Interviewer: The target is a DUF4258 domain-containing protein from Chloroflexota: MTWEEIKLQVSNEAKQLLEERHILEDEVRQVIHHAETEGEKLYLPDENRYLAKLGIGKATFYVEYSIEDGNYIVRSAYAHKAEIKG

The starting design is a 91-residue minibinder: GLPKGVYIIPVKKSKTLEKFLKDKGLRLVEAFALPVTQDPKDDNWLVNVELEPKDPGSNNHYHLQKIVPEKELFDVEVDVSKFTVWRRAPQ

This is the structural model for those sequences.
């Protein structure tokens, strides 16, 4: 499965959040795909909720998501540039 | 005021936080802030603080999110009782 094949569910609220934070759905797919293929994800016990991150270009992207019936429900996403250490 | 965007911010390393890091075997990964809204009249920011275990065999990651006004962004204090514990998911 390629990252392009990740099926997202993005509510209107989540779409607005992605737009305000300048995060593309394709970036969300890449984060989720990496998390699922490499096993690099965190979860909240009892809450069908995962957190993953991935560096894409100059930024680190974070995605909070749930999984239902092979669909990935986007709960939140945010990103920041890498910190410059002195 | 501070332009809307995402910023890496300092976290005050109080004695309580330093003890928590030591006792749990954690390091501070980073802290960052993003605007709660794009409304220029709203000066609230969402702060995210991430701690990770120093031992790669440990599964608990500690994340805190809080809303602070812009004037407090560079003087953020952390209440260690407010961290959410995220666990490394099984493969």
């Amino acid at each position: 499965m390629t990252w392009e094949e990740i099926k997202l569910q993005v509510s209107n609220e989540a779409k607005q959040l992605l737009e305000e934070r300048h995060i593309l759905e394709d970036e969300v797919r890449q984060v989720i795909h990496h998390a699922e293929t490499e096993g690099e994800k965190l979860y909240l016990p009892d809450e069908n909720r995962y957190l993953a991150k991935l560096g894409i270009g100059k930024a680190t992207f974070y995605v909070e998501y749930s999984i239902e019936d092979g669909n990935y429900i986007v709960r939140s996403a945010y990103a920041h540039k890498a910190e410059i250490k002195g | 005021g501070l332009p809307k965007g995402v910023y890496i911010i300092p976290v005050k390393k109080s004695k309580t936080l330093e003890k928590f890091l030591k006792d749990k075997g954690l390091r501070l990964v980073e802290a960052f802030a993003l605007p709660v809204t794009q409304d220029p009249k709203d000066d609230n920011w969402l702060v995210n603080v991430e701690l990770e275990p120093k031992d790669p065999g440990s599964n608990n990651h500690y994340h805190l999110q809080k809303i602070v006004p812009e004037k407090e962004l560079f003087d953020v204090e952390v209440d260690v009782s407010k961290f959410t514990v995220w666990r490394r998911a099984p493969q």

How does it sit?

Designer: Its fourth strand and the following loop run along target K41 to L44, while its first strand faces target R21, Y62, Y78 and H80. These structures are computed rather than measured, so every effect on binding is a prediction.

Interviewer: The first trial is R87->N. Binder R87 pairs backbones with target Y43 and rests against Y43 and P45. Predicted gain, loss, or wash?

Designer: A large loss, with no reliable binding pose. Asparagine could keep the backbone bond, so arginine's long side chain probably matters too.

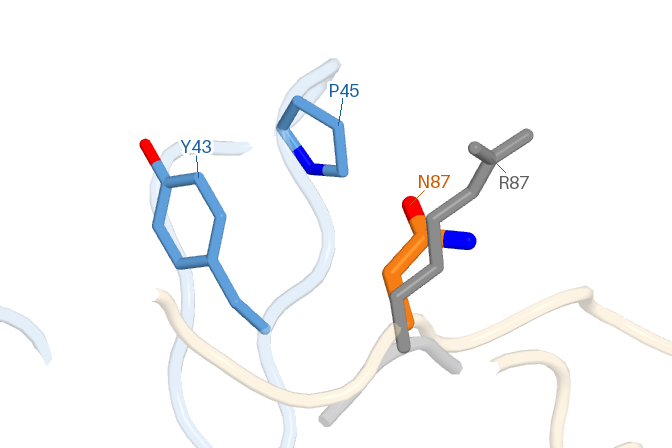
R87->N beside target Y43 and P45, with the old side chain gray, the new one orange and target residues blue. In every panel, a dashed line is a polar contact in that particular model; the discussion ignores those that don't recur across predictions.

Interviewer: Binder W86 nestles among target L42, Y43, L44, R49, Y50, L51 and E64. Is W86->M predicted to improve on the parent sequence?

Designer: No, it is a big step backward, and the placement becomes uncertain. Methionine is hydrophobic, but presumably cannot cover what the broad indole ring does.

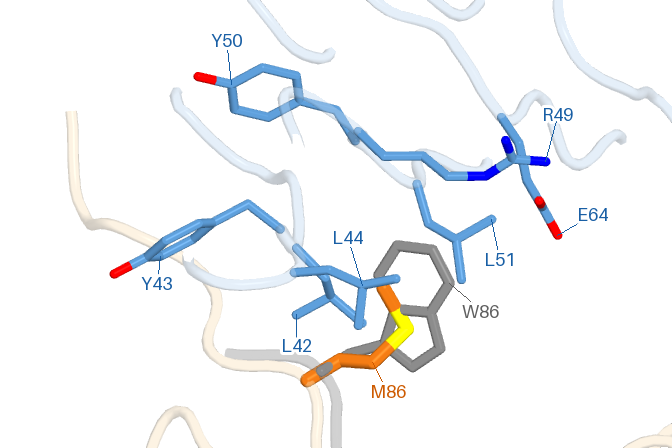
W86->M laid onto the earlier pose, with target L42, Y43, L44, R49, Y50, L51 and E64.

Interviewer: Binder L34, in the first strand, leans on target R21. Would L34->K be expected to raise or lower binding?

Designer: It is predicted to lower it sharply. No convincing pose emerges. Leucine can lie along arginine's hydrocarbon stem, whereas lysine may bring like charges together.

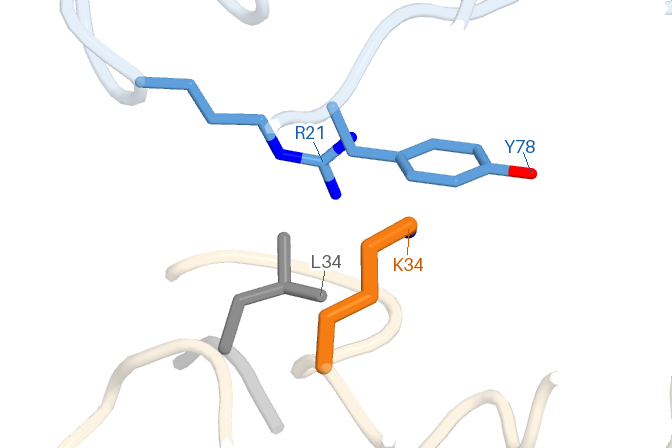
L34->K near target R21 and Y78.

Interviewer: Back to the tryptophan lying by target L42 and L51. Is W86->Q a predicted gain, loss, or wash?

Designer: A loss. The binder sits differently, and Q86 makes no lasting contact. A smaller, polar side chain seems a poor match for that leucine-rich patch.

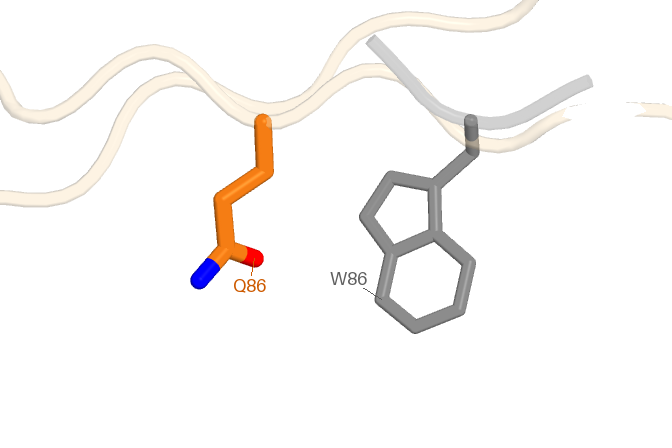
W86->Q, with the old binder laid onto the new pose.

Interviewer: Binder Q65, in the third strand, only grazes target E64 and Y78. Is Q65->M a predicted improvement?

Designer: No, a step backward. M65 reaches target L51 and the pose shifts. Binder V6 and Y7 find target K85, but binder I8 leaves target H80, E30 loses its hydrogen bond there, and F32 leaves target Y62. The new contacts apparently don't repay those losses.

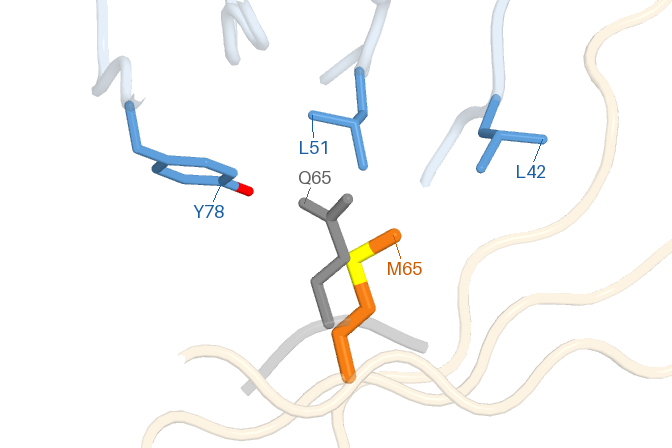
Q65->M with target L42, L51 and Y78, the old binder laid onto the new pose.

Interviewer: Binder E30, in the first strand, hydrogen-bonds to target Y62 and H80 and lies against the histidine. Should E30->Q raise or lower predicted binding?

Designer: Neither, it stays about level. Glutamine keeps the same contacts, suggesting the charge is dispensable. The parent sequence stays.

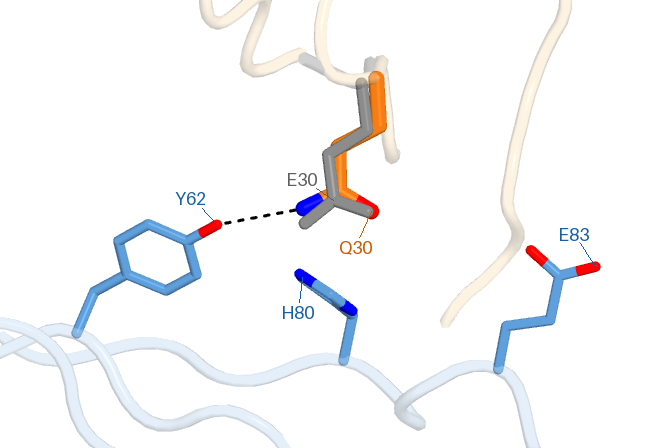
E30->Q with target Y62, H80 and E83.

Interviewer: Next is W86->N + Q91->H. The tryptophan covers the patch around target L42 and L51, and the binder's terminal Q91 brushes target E38 and G39. What is predicted?

Designer: A large loss. The pose changes, and neither new residue holds a contact. Losing the ring would fit the earlier trials, though this one cannot separate the mutations.

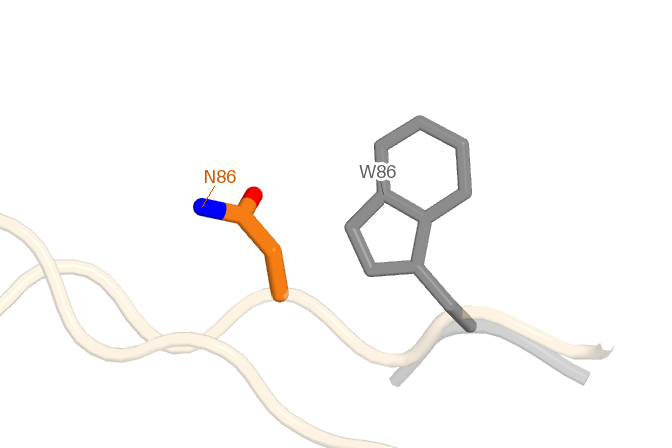
W86->N, with the old binder laid onto the new pose.

Interviewer: Does E30->D, at the glutamate bonded to target Y62 and H80, improve the prediction?

Designer: No, it worsens it. D30 has no stable contact with the target. Aspartate keeps the charge but is a carbon shorter, while glutamine keeps the length, so reach appears to be what counts.

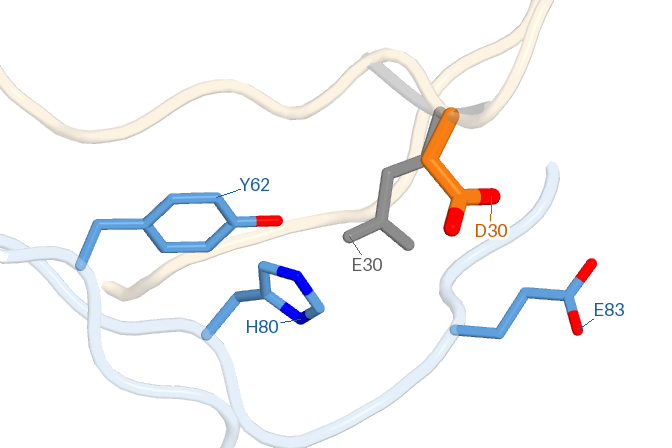
E30->D with target Y62, H80 and E83.

Interviewer: Now I8->K + L46->Q. Binder I8, in a loop, touches target H80 and E83, and L46, in the second strand, has no consistent contact. Would the pair be expected to raise or lower binding?

Designer: The prediction is a rise, and both mutations enter the parent sequence. K8 skims target A82, E83 and I84, and Q46 skims R21 and Y78. Binder Q65 gains a hydrogen bond to target E64 and binder T84 meets target L44, though binder E30 loses its bond to H80. The benefit may be indirect, and neither mutation can be credited alone.

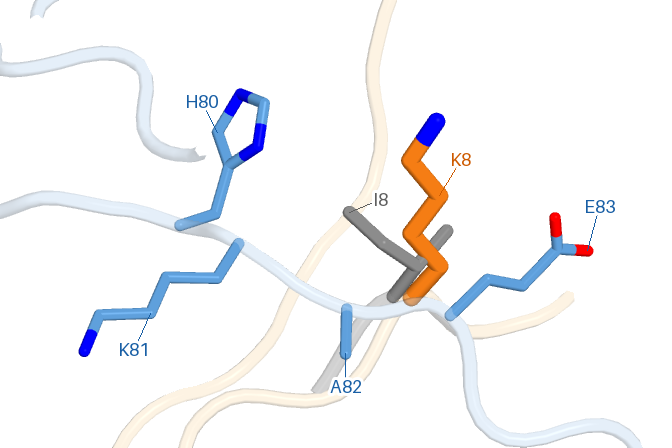
I8->K near target H80, K81, A82 and E83.

Interviewer: Binder E50, in the second strand, forms a salt bridge with target K53, and hydrogen-bonds to and rests on Y62. Is E50->W a predicted gain, loss, or wash?

Designer: A heavy loss. W50 lies against target L42 and L51 instead, and binder Q65 loses hydrogen bonds to target E64 and Y78. Hydrophobic bulk seems no substitute for those polar pairings.

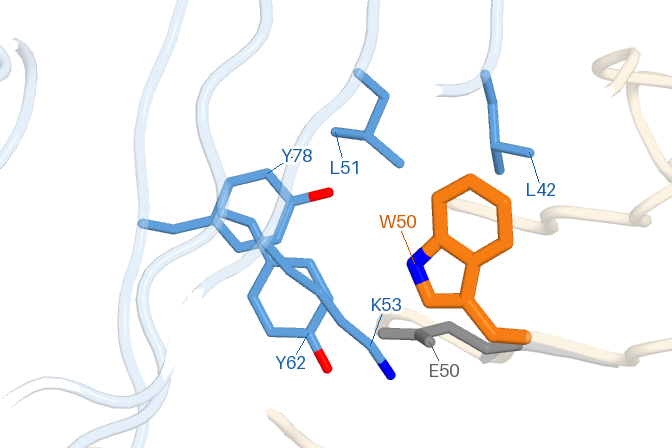
E50->W among target L42, L51, K53, Y62 and Y78.

Interviewer: Binder A89, in the closing loop, pairs backbones with target K41 and tucks against K41, Y43 and Y50. Is A89->G predicted to be better?

Designer: No, far worse. The backbone bond survives but the packing goes, despite some contacts gained at target A79 and H80. The methyl group probably fills a small niche, and glycine may also loosen the loop.

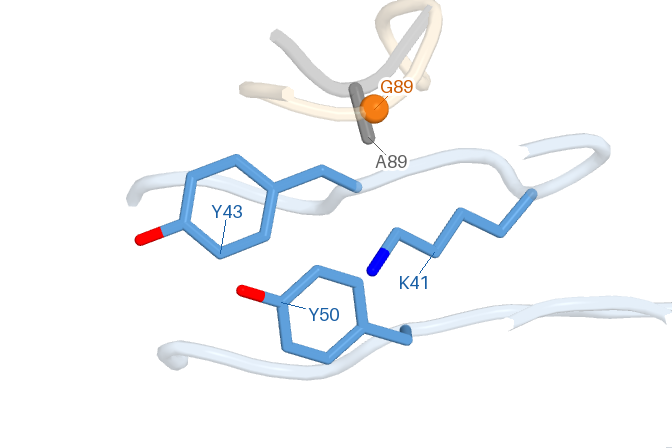
A89->G with target K41, Y43 and Y50.

Interviewer: Binder R88, in the fourth strand, lightly touches target K41 and L42. Is R88->P predicted to raise or lower binding?

Designer: It is expected to lower it. Proline makes the same faint contacts, so those don't explain the result. Its ring and missing backbone NH may disturb the strand.

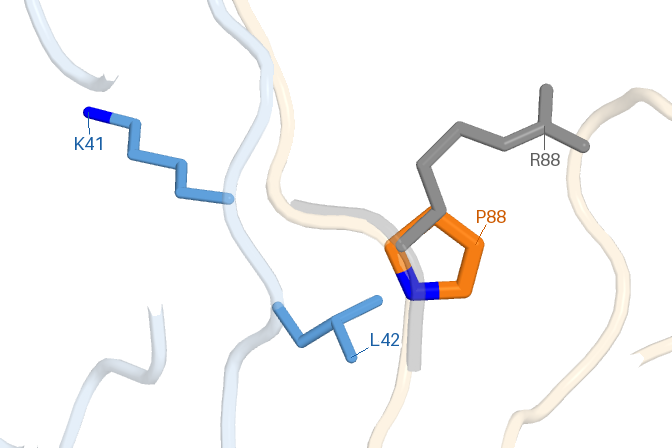
R88->P beside target K41 and L42.

Interviewer: On the same strand, binder T84 rests on target L44. Predicted gain, loss, or wash for T84->K?

Designer: A gain, and it joins the parent sequence. K84 keeps L44 and adds a salt bridge to target E47, probably because lysine offers both a hydrocarbon stem and a charged tip. Elsewhere, binder L34 meets target Y78 and the backbones of binder P35 and V36 bond to target R21, while some contacts with target E20, L42 and Y62 drop away.

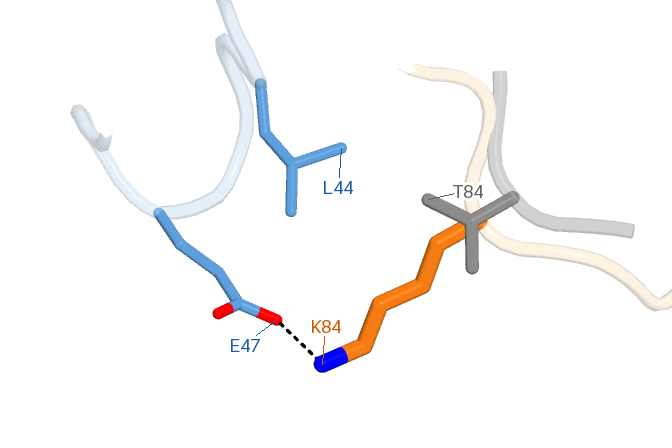
T84->K with target L44 and E47.

Interviewer: Binder H63, in the third strand, sits against target L51 and Y62. Is H63->V a predicted improvement?

Designer: Yes, and it is carried forward. V63 contacts target L42 and L51, and a compact, strand-favoring hydrophobic residue plausibly suits those leucines. Binder Q46 replaces Q65 in hydrogen-bonding to target Y78, and binder E50 settles back against target Y62.

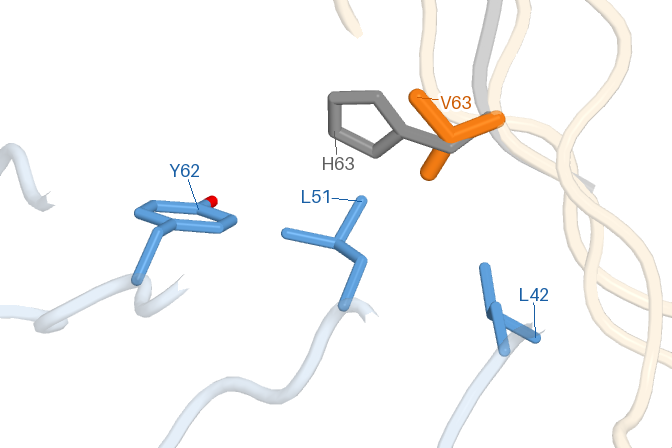
H63->V with target L42, L51 and Y62.

Interviewer: Binder N48, in the second strand, touches and hydrogen-bonds to target Y78. Would N48->D be expected to raise or lower binding?

Designer: The prediction is a drop. Aspartate keeps both interactions, so the contacts offer no explanation. Partly burying a charge may be the cost.

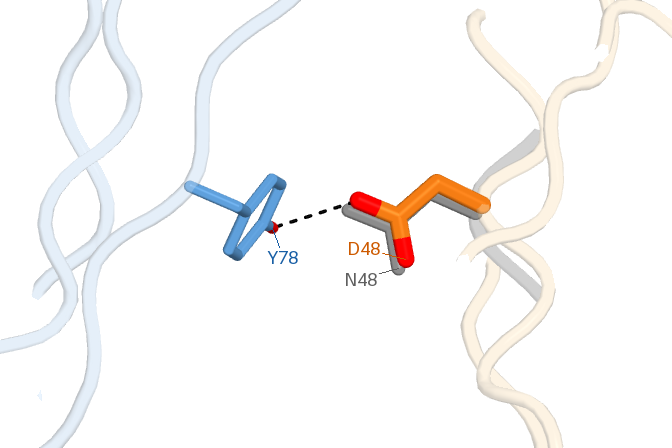
N48->D beside target Y78.

Interviewer: In the current parent sequence, binder R88 hydrogen-bonds to the backbone of target G39. Is R88->K a predicted gain, loss, or wash?

Designer: A large loss. K88 merely brushes target K41 and L42. The G39 bond goes, as do the bonds from binder P35 and V36 to target R21 and from binder Q46 to target Y78, despite contacts regained at target Y62 and L42. Arginine's longer reach and forked tip may matter beyond its charge.

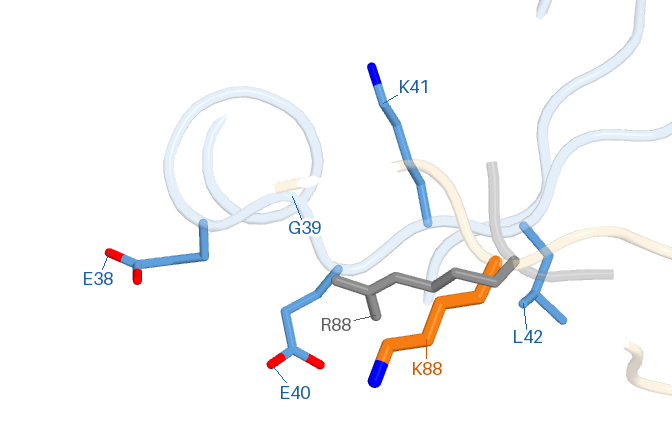
R88->K near target E38, G39, E40, K41 and L42.

Interviewer: Which design is best overall?

Designer: The one carrying I8->K + L46->Q + T84->K + H63->V. It is predicted to bind far better than the start, with a confidently modelled interface: GLPKGVYKIPVKKSKTLEKFLKDKGLRLVEAFALPVTQDPKDDNWQVNVELEPKDPGSNNHYVLQKIVPEKELFDVEVDVSKFKVWRRAPQ

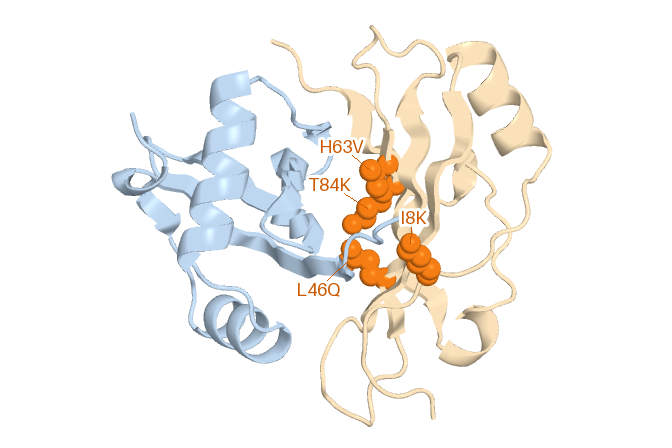
The final complex, with the target pale blue, the binder pale orange and the mutated side chains as orange spheres.

Interviewer: What does this target want from a binder?

Designer: The predictions favor backbone pairing with target K41 and Y43, supported by binder W86, R87, R88 and A89: a broad aromatic ring, two arginines and a small methyl group. They favor binder V63 against target L42 and L51, and salt bridges from binder K84 to target E47 and from binder E50 to target K53.

Around target Y62, Y78 and H80, the best model keeps binder F32 and L34 for packing. Neutral amides at binder 46, 48 and 65 supply hydrogen bonds to target Y78 and E64, and binder 30 tolerates glutamate or glutamine.

The predictions argue against shrinking binder 30, 86, 87 or 89, putting lysine at 34 or aspartate at 48, replacing R88 with proline or lysine, and trading the polar residues at 50 and 65 for hydrophobic ones.